# Design review: a nanobody against a Treponema DUF6922 protein

A helix-borne tryptophan marks this site on the target, a DUF6922 domain-containing protein from Treponema. Around it lie other aromatic rings, leucines and charged side chains.

Target sequence: MFFADYETHKKEQISQSILWEYDTKAPDWDWNIMSKIVVARVLEYGRPEDYYAMFQLYGGFERVKNIVVQIPHLSPKELNWSCLLFDLKKEDFLCCKRTLSRKLHLNC

Starting nanobody: QVQLVESGGGLVQAGGSLRLSCAASGRSISNYLMGWYRQAPGKQRELVAAIISHGETIYGDFVKGRFTISRGNAKNTVYLQMNSLSVEDTAVYYCAAAKRIRHLRSILDDDRYDYWGQGTQVTVSS

Predicted structure:
Amino acid sequence: MFFADYETHKKEQISQSILWEYDTKAPDWDWNIMSKIVVARVLEYGRPEDYYAMFQLYGGFERVKNIVVQIPHLSPKELNWSCLLFDLKKEDFLCCKRTLSRKLHLNC
Amino acid sequence: QVQLVESGGGLVQAGGSLRLSCAASGRSISNYLMGWYRQAPGKQRELVAAIISHGETIYGDFVKGRFTISRGNAKNTVYLQMNSLSVEDTAVYYCAAAKRIRHLRSILDDDRYDYWGQGTQVTVSS
Repeated sequence: MFFADYETHKKEQISQSILWEYDTKAPDWDWNIMSKIVVARVLEYGRPEDYYAMFQLYGGFERVKNIVVQIPHLSPKELNWSCLLFDLKKEDFLCCKRTLSRKLHLNC
Repeated sequence: QVQLVESGGGLVQAGGSLRLSCAASGRSISNYLMGWYRQAPGKQRELVAAIISHGETIYGDFVKGRFTISRGNAKNTVYLQMNSLSVEDTAVYYCAAAKRIRHLRSILDDDRYDYWGQGTQVTVSS
């Protein structure tokens, strides 16, 4: 399991620099409501520290995997990367199912 | 700075095994992202395996548990153990190093590696 030791990495926090357009200190910010955005940003821009923080924040590998498959848009690079990390196929992703259903064949 | 020299390639029959070595000189690579890439004639270079500084490993999809990347800290060397080889594994194998990962996804981007070896040929006969 990738980053299986995440529970020992409690000091890591999601870098503000990968959430540059959001004020994560604002009273209306909610890490759980924003989970798909945060996870997508970690997948695209995250350093190892951001991955540890993500797994800590969202409760481990399987819970994050469930968030990942529900992300509405992923680039081809992020999609391939996510498949390698979580041992997924493109067919497992909601965005790929939606695209194929509409017969547009767009990237997620 | 850092020089990388691959060894251990050669001719092997299908189903066989090889162990590739990547010896680094110039600086310690213990904190580096290290990777193995391969390129067959007429194909794009593709990730085989990578190991980051704290020991996490990533493998290309085609590896399917057959290969293992590891570090030899005392010898400043990275290894690729290759088992159950098939003709489709025939390629030049390159060792690559990056001093710093900005984005973990960049393990997949071969233009993000700072140093490359000259490559070692692996040929798998049927």

Numbering runs sequentially along each chain, not by an antibody scheme. All structures and binding effects are computed rather than measured, and may be mistaken. Each trial edits the reference, the best binder so far.

## Trial 1: Arg105Pro

In the binder's CDR3 loop, Arg105 lies against target Lys77 and Trp81 and forms a salt bridge with Glu78. The bottom line is poorer predicted binding. The variant has no reliable pose; proline may cost both the charge pair and backbone freedom.

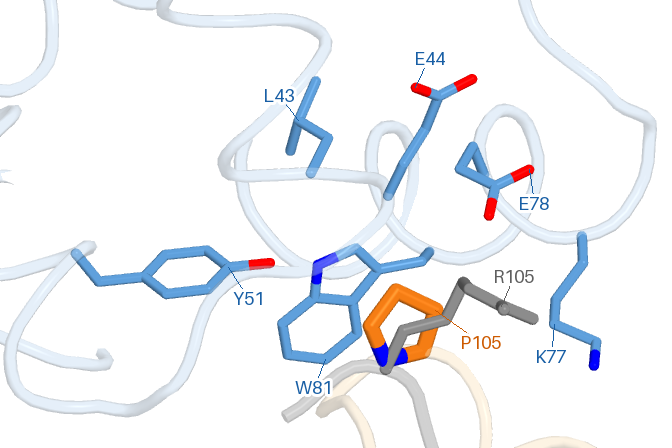
Arg105Pro, with the old side chain gray, the new one orange and target residues, including Lys77, Glu78 and Trp81, blue. These views use one predicted model apiece and draw its polar contacts as dashes; the text counts only contacts that most of the models share.

## Trial 2: His103Pro

CDR3's His103 rests on target Tyr45. With proline here, predicted binding appears diminished. The binder's placement becomes uncertain, perhaps because proline distorts the loop.

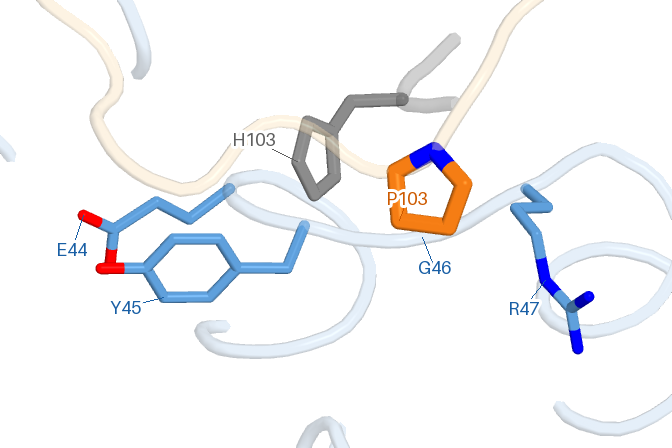
His103Pro laid onto the reference pose near target Tyr45.

## Trial 3: Leu104Lys

CDR3's Leu104 sits among target Phe2, Phe3, Tyr51 and Trp81, with a backbone-to-backbone hydrogen bond to Gly46. For lysine, the model expects binding to fall. No dependable pose emerges, and burying a charge among these rings is probably costly.

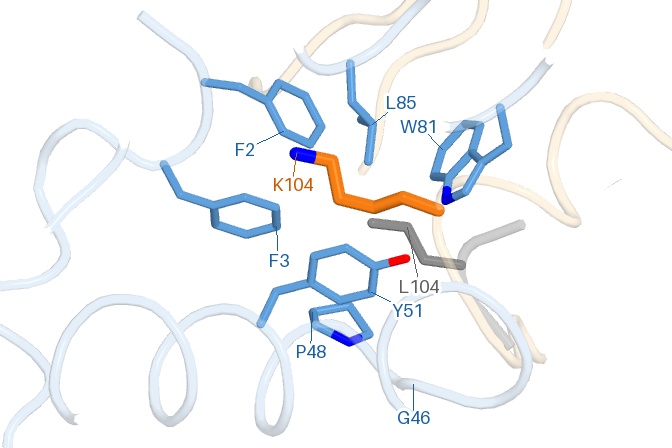
Leu104Lys laid onto the reference pose among target Phe3, Tyr51 and Trp81.

## Trial 4: Arg105Lys

This edit keeps the positive charge with which Arg105, beside target Lys77 and Trp81, pairs with Glu78. It would seem to leave predicted affinity lower. The pose is unresolved, but charge alone looks insufficient: arginine's flat guanidinium group may pack and hydrogen-bond in ways lysine cannot.

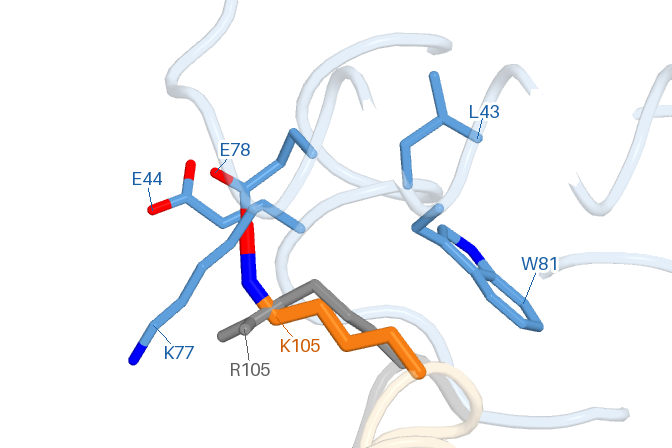
Arg105Lys beside target Lys77, Glu78 and Trp81.

## Trial 5: Glu56Phe

In CDR2, Glu56 touches target Phe2 and Phe3, close to the similarly charged Asp5. Looking at Glu56Phe, the predicted binding verdict is favorable, and the variant becomes the reference.

Phe56 meets both phenylalanines and also target Trp81 and Leu85, while binder Leu104 loses touch with Phe2. A nonpolar ring plausibly suits this oily patch, and removing the repulsion from Asp5 may also help.

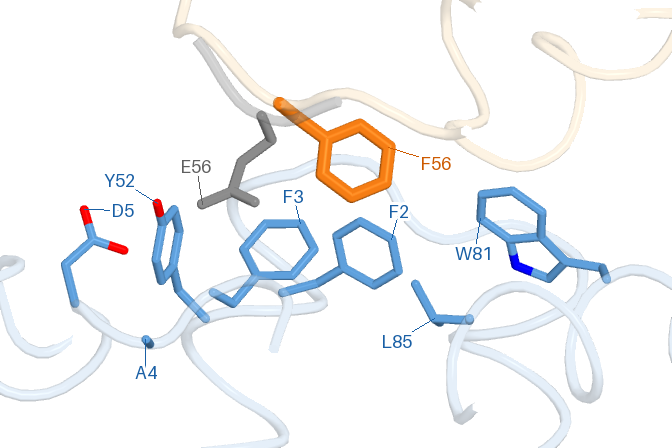
Glu56Phe with target Phe2, Phe3, Asp5, Trp81 and Leu85.

## Trial 6: Phe56Met

Methionine replaces the ring that contacts target Phe2, Phe3, Trp81 and Leu85. The computed effect is unfavorable for binding. No trustworthy pose results; a flexible chain, though nonpolar, may cover this patch less well than a rigid ring.

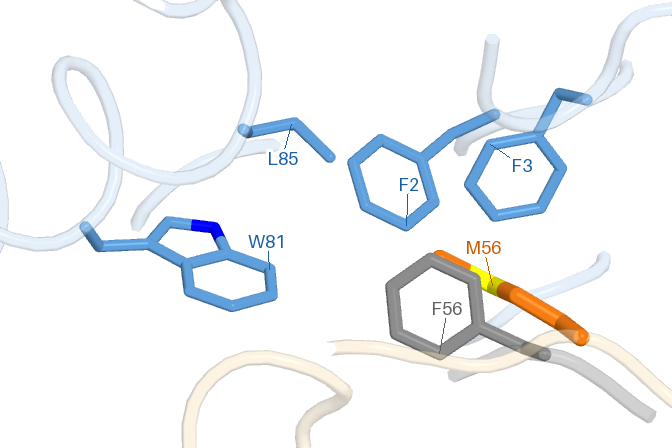
Phe56Met with target Phe2, Phe3, Trp81 and Leu85.

## Trial 7: Phe56Arg

The same ring, spanning target Phe2, Phe3, Trp81 and Leu85, becomes arginine. The prediction comes down to poorer binding. Arg56 retains only Phe2, which binder Leu104 also regains. A charged chain seems a poor substitute for broad nonpolar contact.

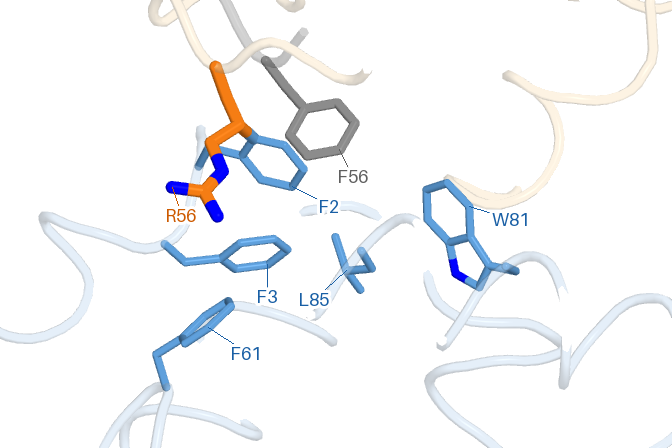
Phe56Arg near target Phe2, Phe3 and Trp81.

## Trial 8: Arg105Lys alongside Phe56

In this reference, Arg105 leans on target Lys77 and Trp81 without the Glu78 salt bridge. In the presence of lysine, modelled binding appears greatly diminished. The pose is again uncertain, but the result suggests that arginine's shape matters even without the charge pair.

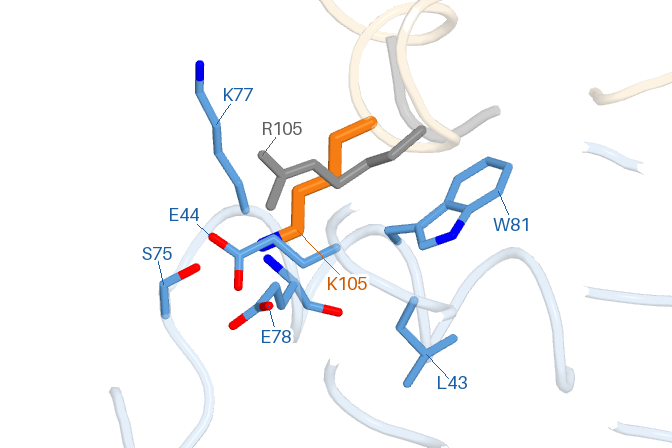
Arg105Lys laid onto the reference pose by target Lys77, Glu78 and Trp81.

## Trial 9: His103Val

Small, branched valine replaces the histidine against target Tyr45. The model expects binding to rise, and Val103 joins Phe56 in the reference.

Tyr45 remains the partner, so the contacts do not explain the gain. Valine may present a better nonpolar surface to the ring while keeping the backbone NH that proline lacks.

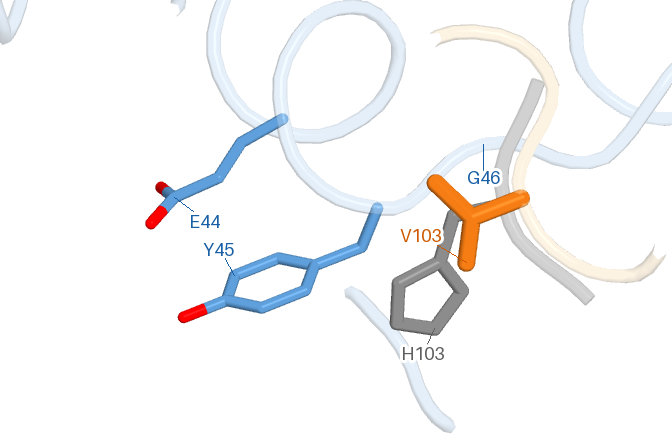
His103Val beside target Glu44, Tyr45 and Gly46.

## Trial 10: Ile52Met

CDR2's Ile52 only grazes target Pro48. Methionine would seem to leave predicted affinity higher, and it is carried forward.

Met52 has no persistent target contact, but binder Leu104 now reaches Pro48. The benefit may be indirect, with the unbranched side chain letting CDR3 settle differently.

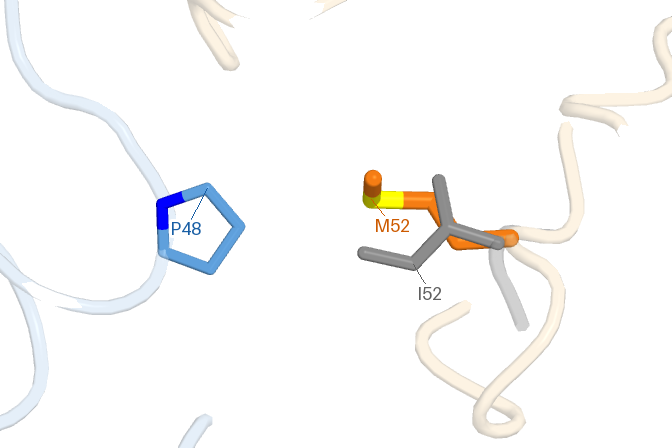
Ile52Met near target Pro48.

## Trial 11: Leu104His

Leu104 now nestles among target Phe3, Pro48, Tyr51 and Trp81, still hydrogen-bonded to Gly46. For histidine, the predicted binding verdict is strongly unfavorable. The variant cannot be placed with confidence; a flat, polar ring probably mismatches this hydrophobic pocket.

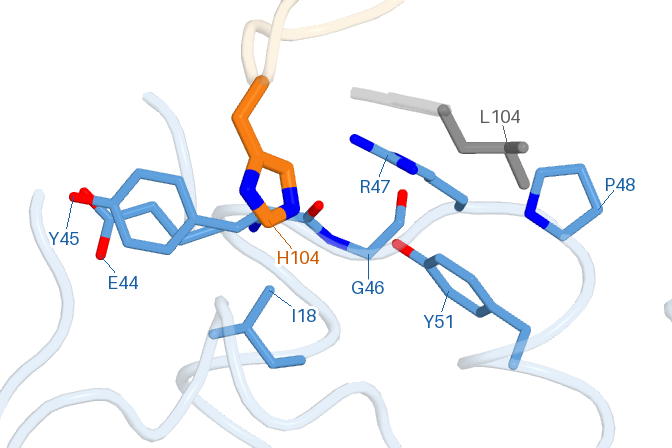
Leu104His laid onto the reference pose near target Gly46, Pro48 and Tyr51.

## Trial 12: Arg102Glu

This edit reverses the charge of CDR3's Arg102, which lies against the likewise positive target Arg47. The computed effect on binding is about neutral, and the reference keeps arginine.

Glu102 merely brushes target Gly46, Arg47 and Pro48, and binder Leu104 loses Pro48. Reduced packing may offset any relief from repulsion.

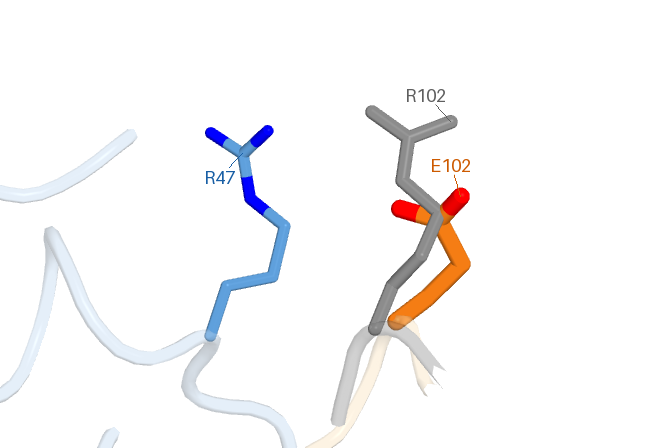
Arg102Glu beside target Arg47.

## Trial 13: Arg112Ser

CDR3's Arg112 makes no lasting contact with the target. The bottom line on serine is poorer predicted binding. Ser112 makes none either, yet binder Arg102 and Leu104 lose their packing against target Arg47 and Pro48, respectively. Arg112 may therefore support the loop's shape.

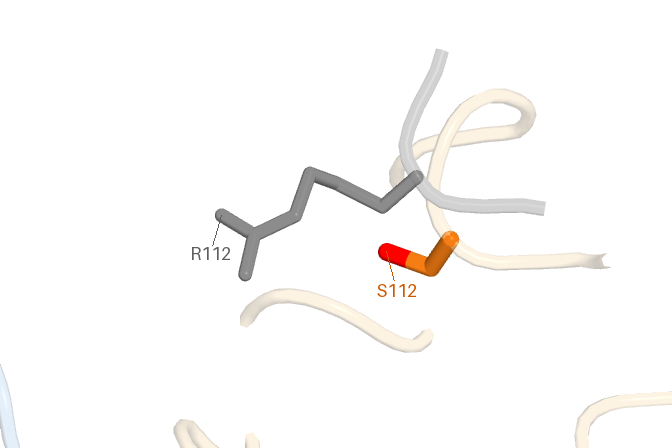
Arg112Ser, with no target residue close enough to draw.

## Trial 14: Leu108Val

CDR3's Leu108 covers target Trp81 and Leu84, a helical turn apart. With valine, predicted binding appears diminished.

Val108 touches only Trp81. Binder Asp109 gains contact with target Lys77, but Arg105 loses its salt bridge to target Glu78, which the current reference has. Valine is probably too short to reach along the helix.

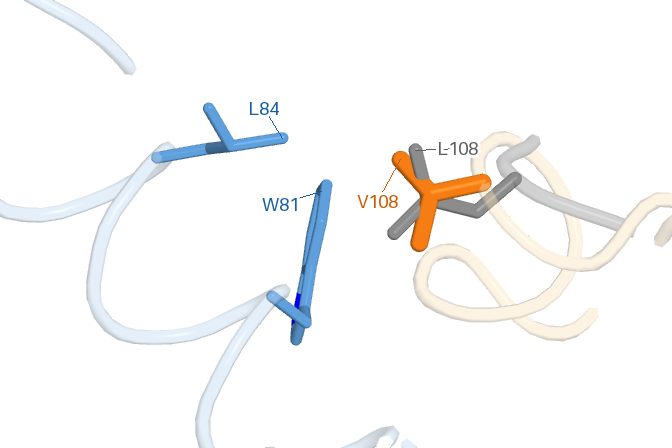
Leu108Val with target Trp81 and Leu84.

## Trial 15: Ile58Leu

CDR2's Ile58 sits against target Phe2, Trp81 and Leu84. For its isomer leucine, the model expects binding to fall sharply.

Leu58 keeps the same partners, while binder Leu104 loses target Pro48. That hardly explains so large a drop, though isoleucine's branching near the backbone may matter to the fit.

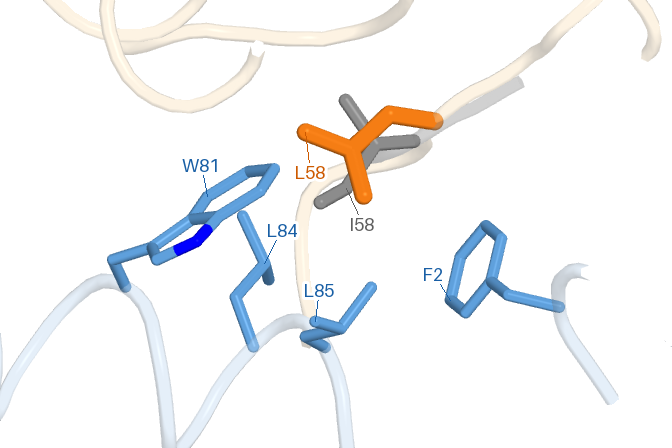
Ile58Leu with target Phe2, Trp81 and Leu84.

## Trial 16: Asp109Glu

CDR3's Asp109, initially salt-bridged to target Lys77, now only skims it. Lengthening it to glutamate would seem to leave predicted affinity lower.

Glu109 also just skims Lys77. Binder Leu104 loses target Pro48, and Arg105 loses both packing and its salt bridge with target Glu78. The longer acid may unsettle neighboring side chains.

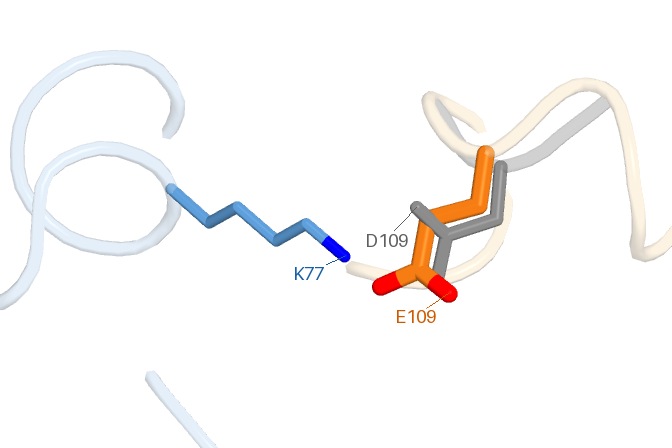
Asp109Glu near target Lys77.

## Trial 17: Arg102Asn

Uncharged asparagine replaces the arginine lying against target Arg47. The predicted binding verdict is roughly neutral, so the reference stands. Asn102 keeps that contact without the like charge. Together with the glutamate result, this suggests that charge matters little here.

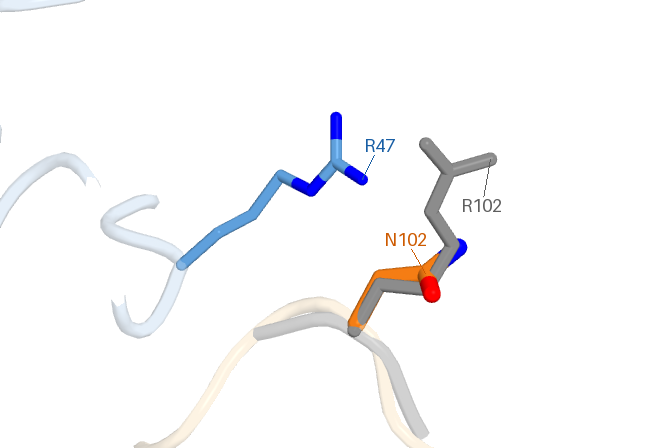
Arg102Asn beside target Arg47.

## Trial 18: Leu104Val

Valine shortens the side chain held among target Phe3, Pro48, Tyr51 and Trp81. The computed effect is highly unfavorable for binding.

Val104 keeps those partners and the Gly46 hydrogen bond and adds target Arg47, while binder Met52 gains Pro48. The contacts do not account for the loss; valine may touch the pocket's walls without filling it.

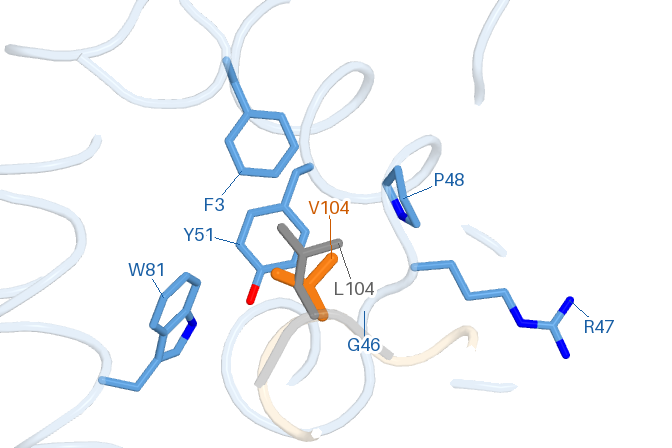
Leu104Val among target Phe3, Pro48, Tyr51 and Trp81.

## Trial 19: Phe56Tyr

This edit adds a hydroxyl to Phe56, which in this reference contacts target Phe2 and Phe3. The bottom line is much poorer predicted binding.

Tyr56 rests on target Phe3 and Tyr52 and hydrogen-bonds to Asp5 and Tyr52, but leaves Phe2. Satisfying the hydroxyl may draw the ring from a better nonpolar seat, at a cost the new bonds do not repay.

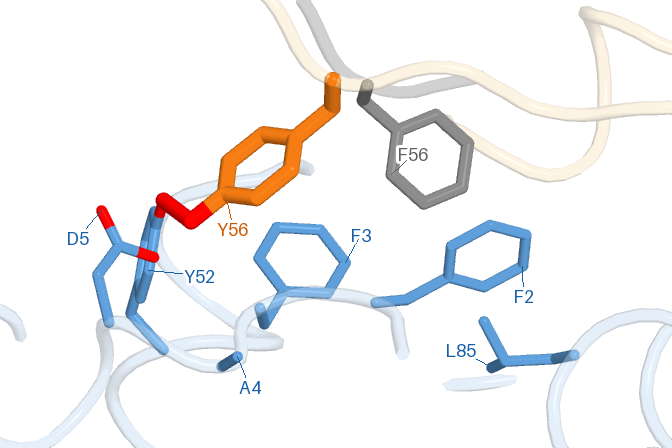
Phe56Tyr with target Phe2, Phe3, Asp5 and Tyr52.

## Ile52Met, Glu56Phe and His103Val together

The best design carries these three edits. It is predicted to bind far better than the start, with moderate confidence in its modelled interface.

Final sequence: QVQLVESGGGLVQAGGSLRLSCAASGRSISNYLMGWYRQAPGKQRELVAAIMSHGFTIYGDFVKGRFTISRGNAKNTVYLQMNSLSVEDTAVYYCAAAKRIRVLRSILDDDRYDYWGQGTQVTVSS

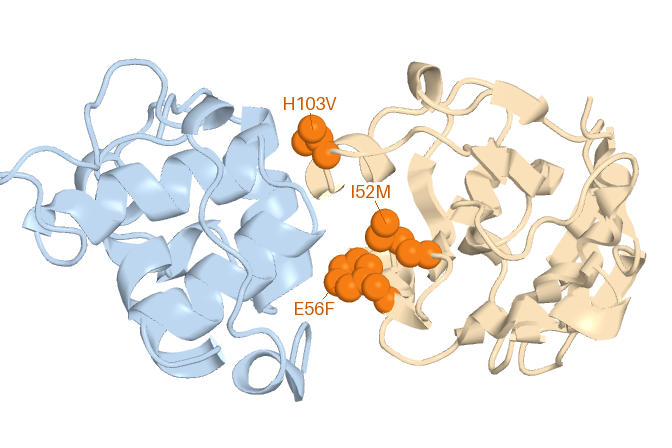
The final complex, target pale blue and binder pale orange, with Met52, Phe56 and Val103 as orange spheres.

## What this target wants

The predictions favor closely fitted nonpolar side chains around target Trp81 and the nearby rings. In the binder's CDR3, that means leucine at 104 with its backbone bonded to target Gly46, leucine at 108 to reach target Leu84, and valine at 103 against target Tyr45. Arginine is preferred at 105, where it can lie along target Lys77 and Trp81 and pair with Glu78.

In CDR2, they favor phenylalanine at 56 over target Phe2 and Phe3, and isoleucine at 58 against target Phe2, Trp81 and Leu84. Binder Met52, Asp109 and Arg112 seem worth keeping despite little direct contact, whereas position 102 tolerates arginine, glutamate or asparagine.

The predictions argue against proline at 103 or 105 and polar or charged groups at 56 or 104. Even conservative swaps deserve caution: Phe56Tyr, Ile58Leu, Leu104Val and Arg105Lys can each sharply reduce predicted binding.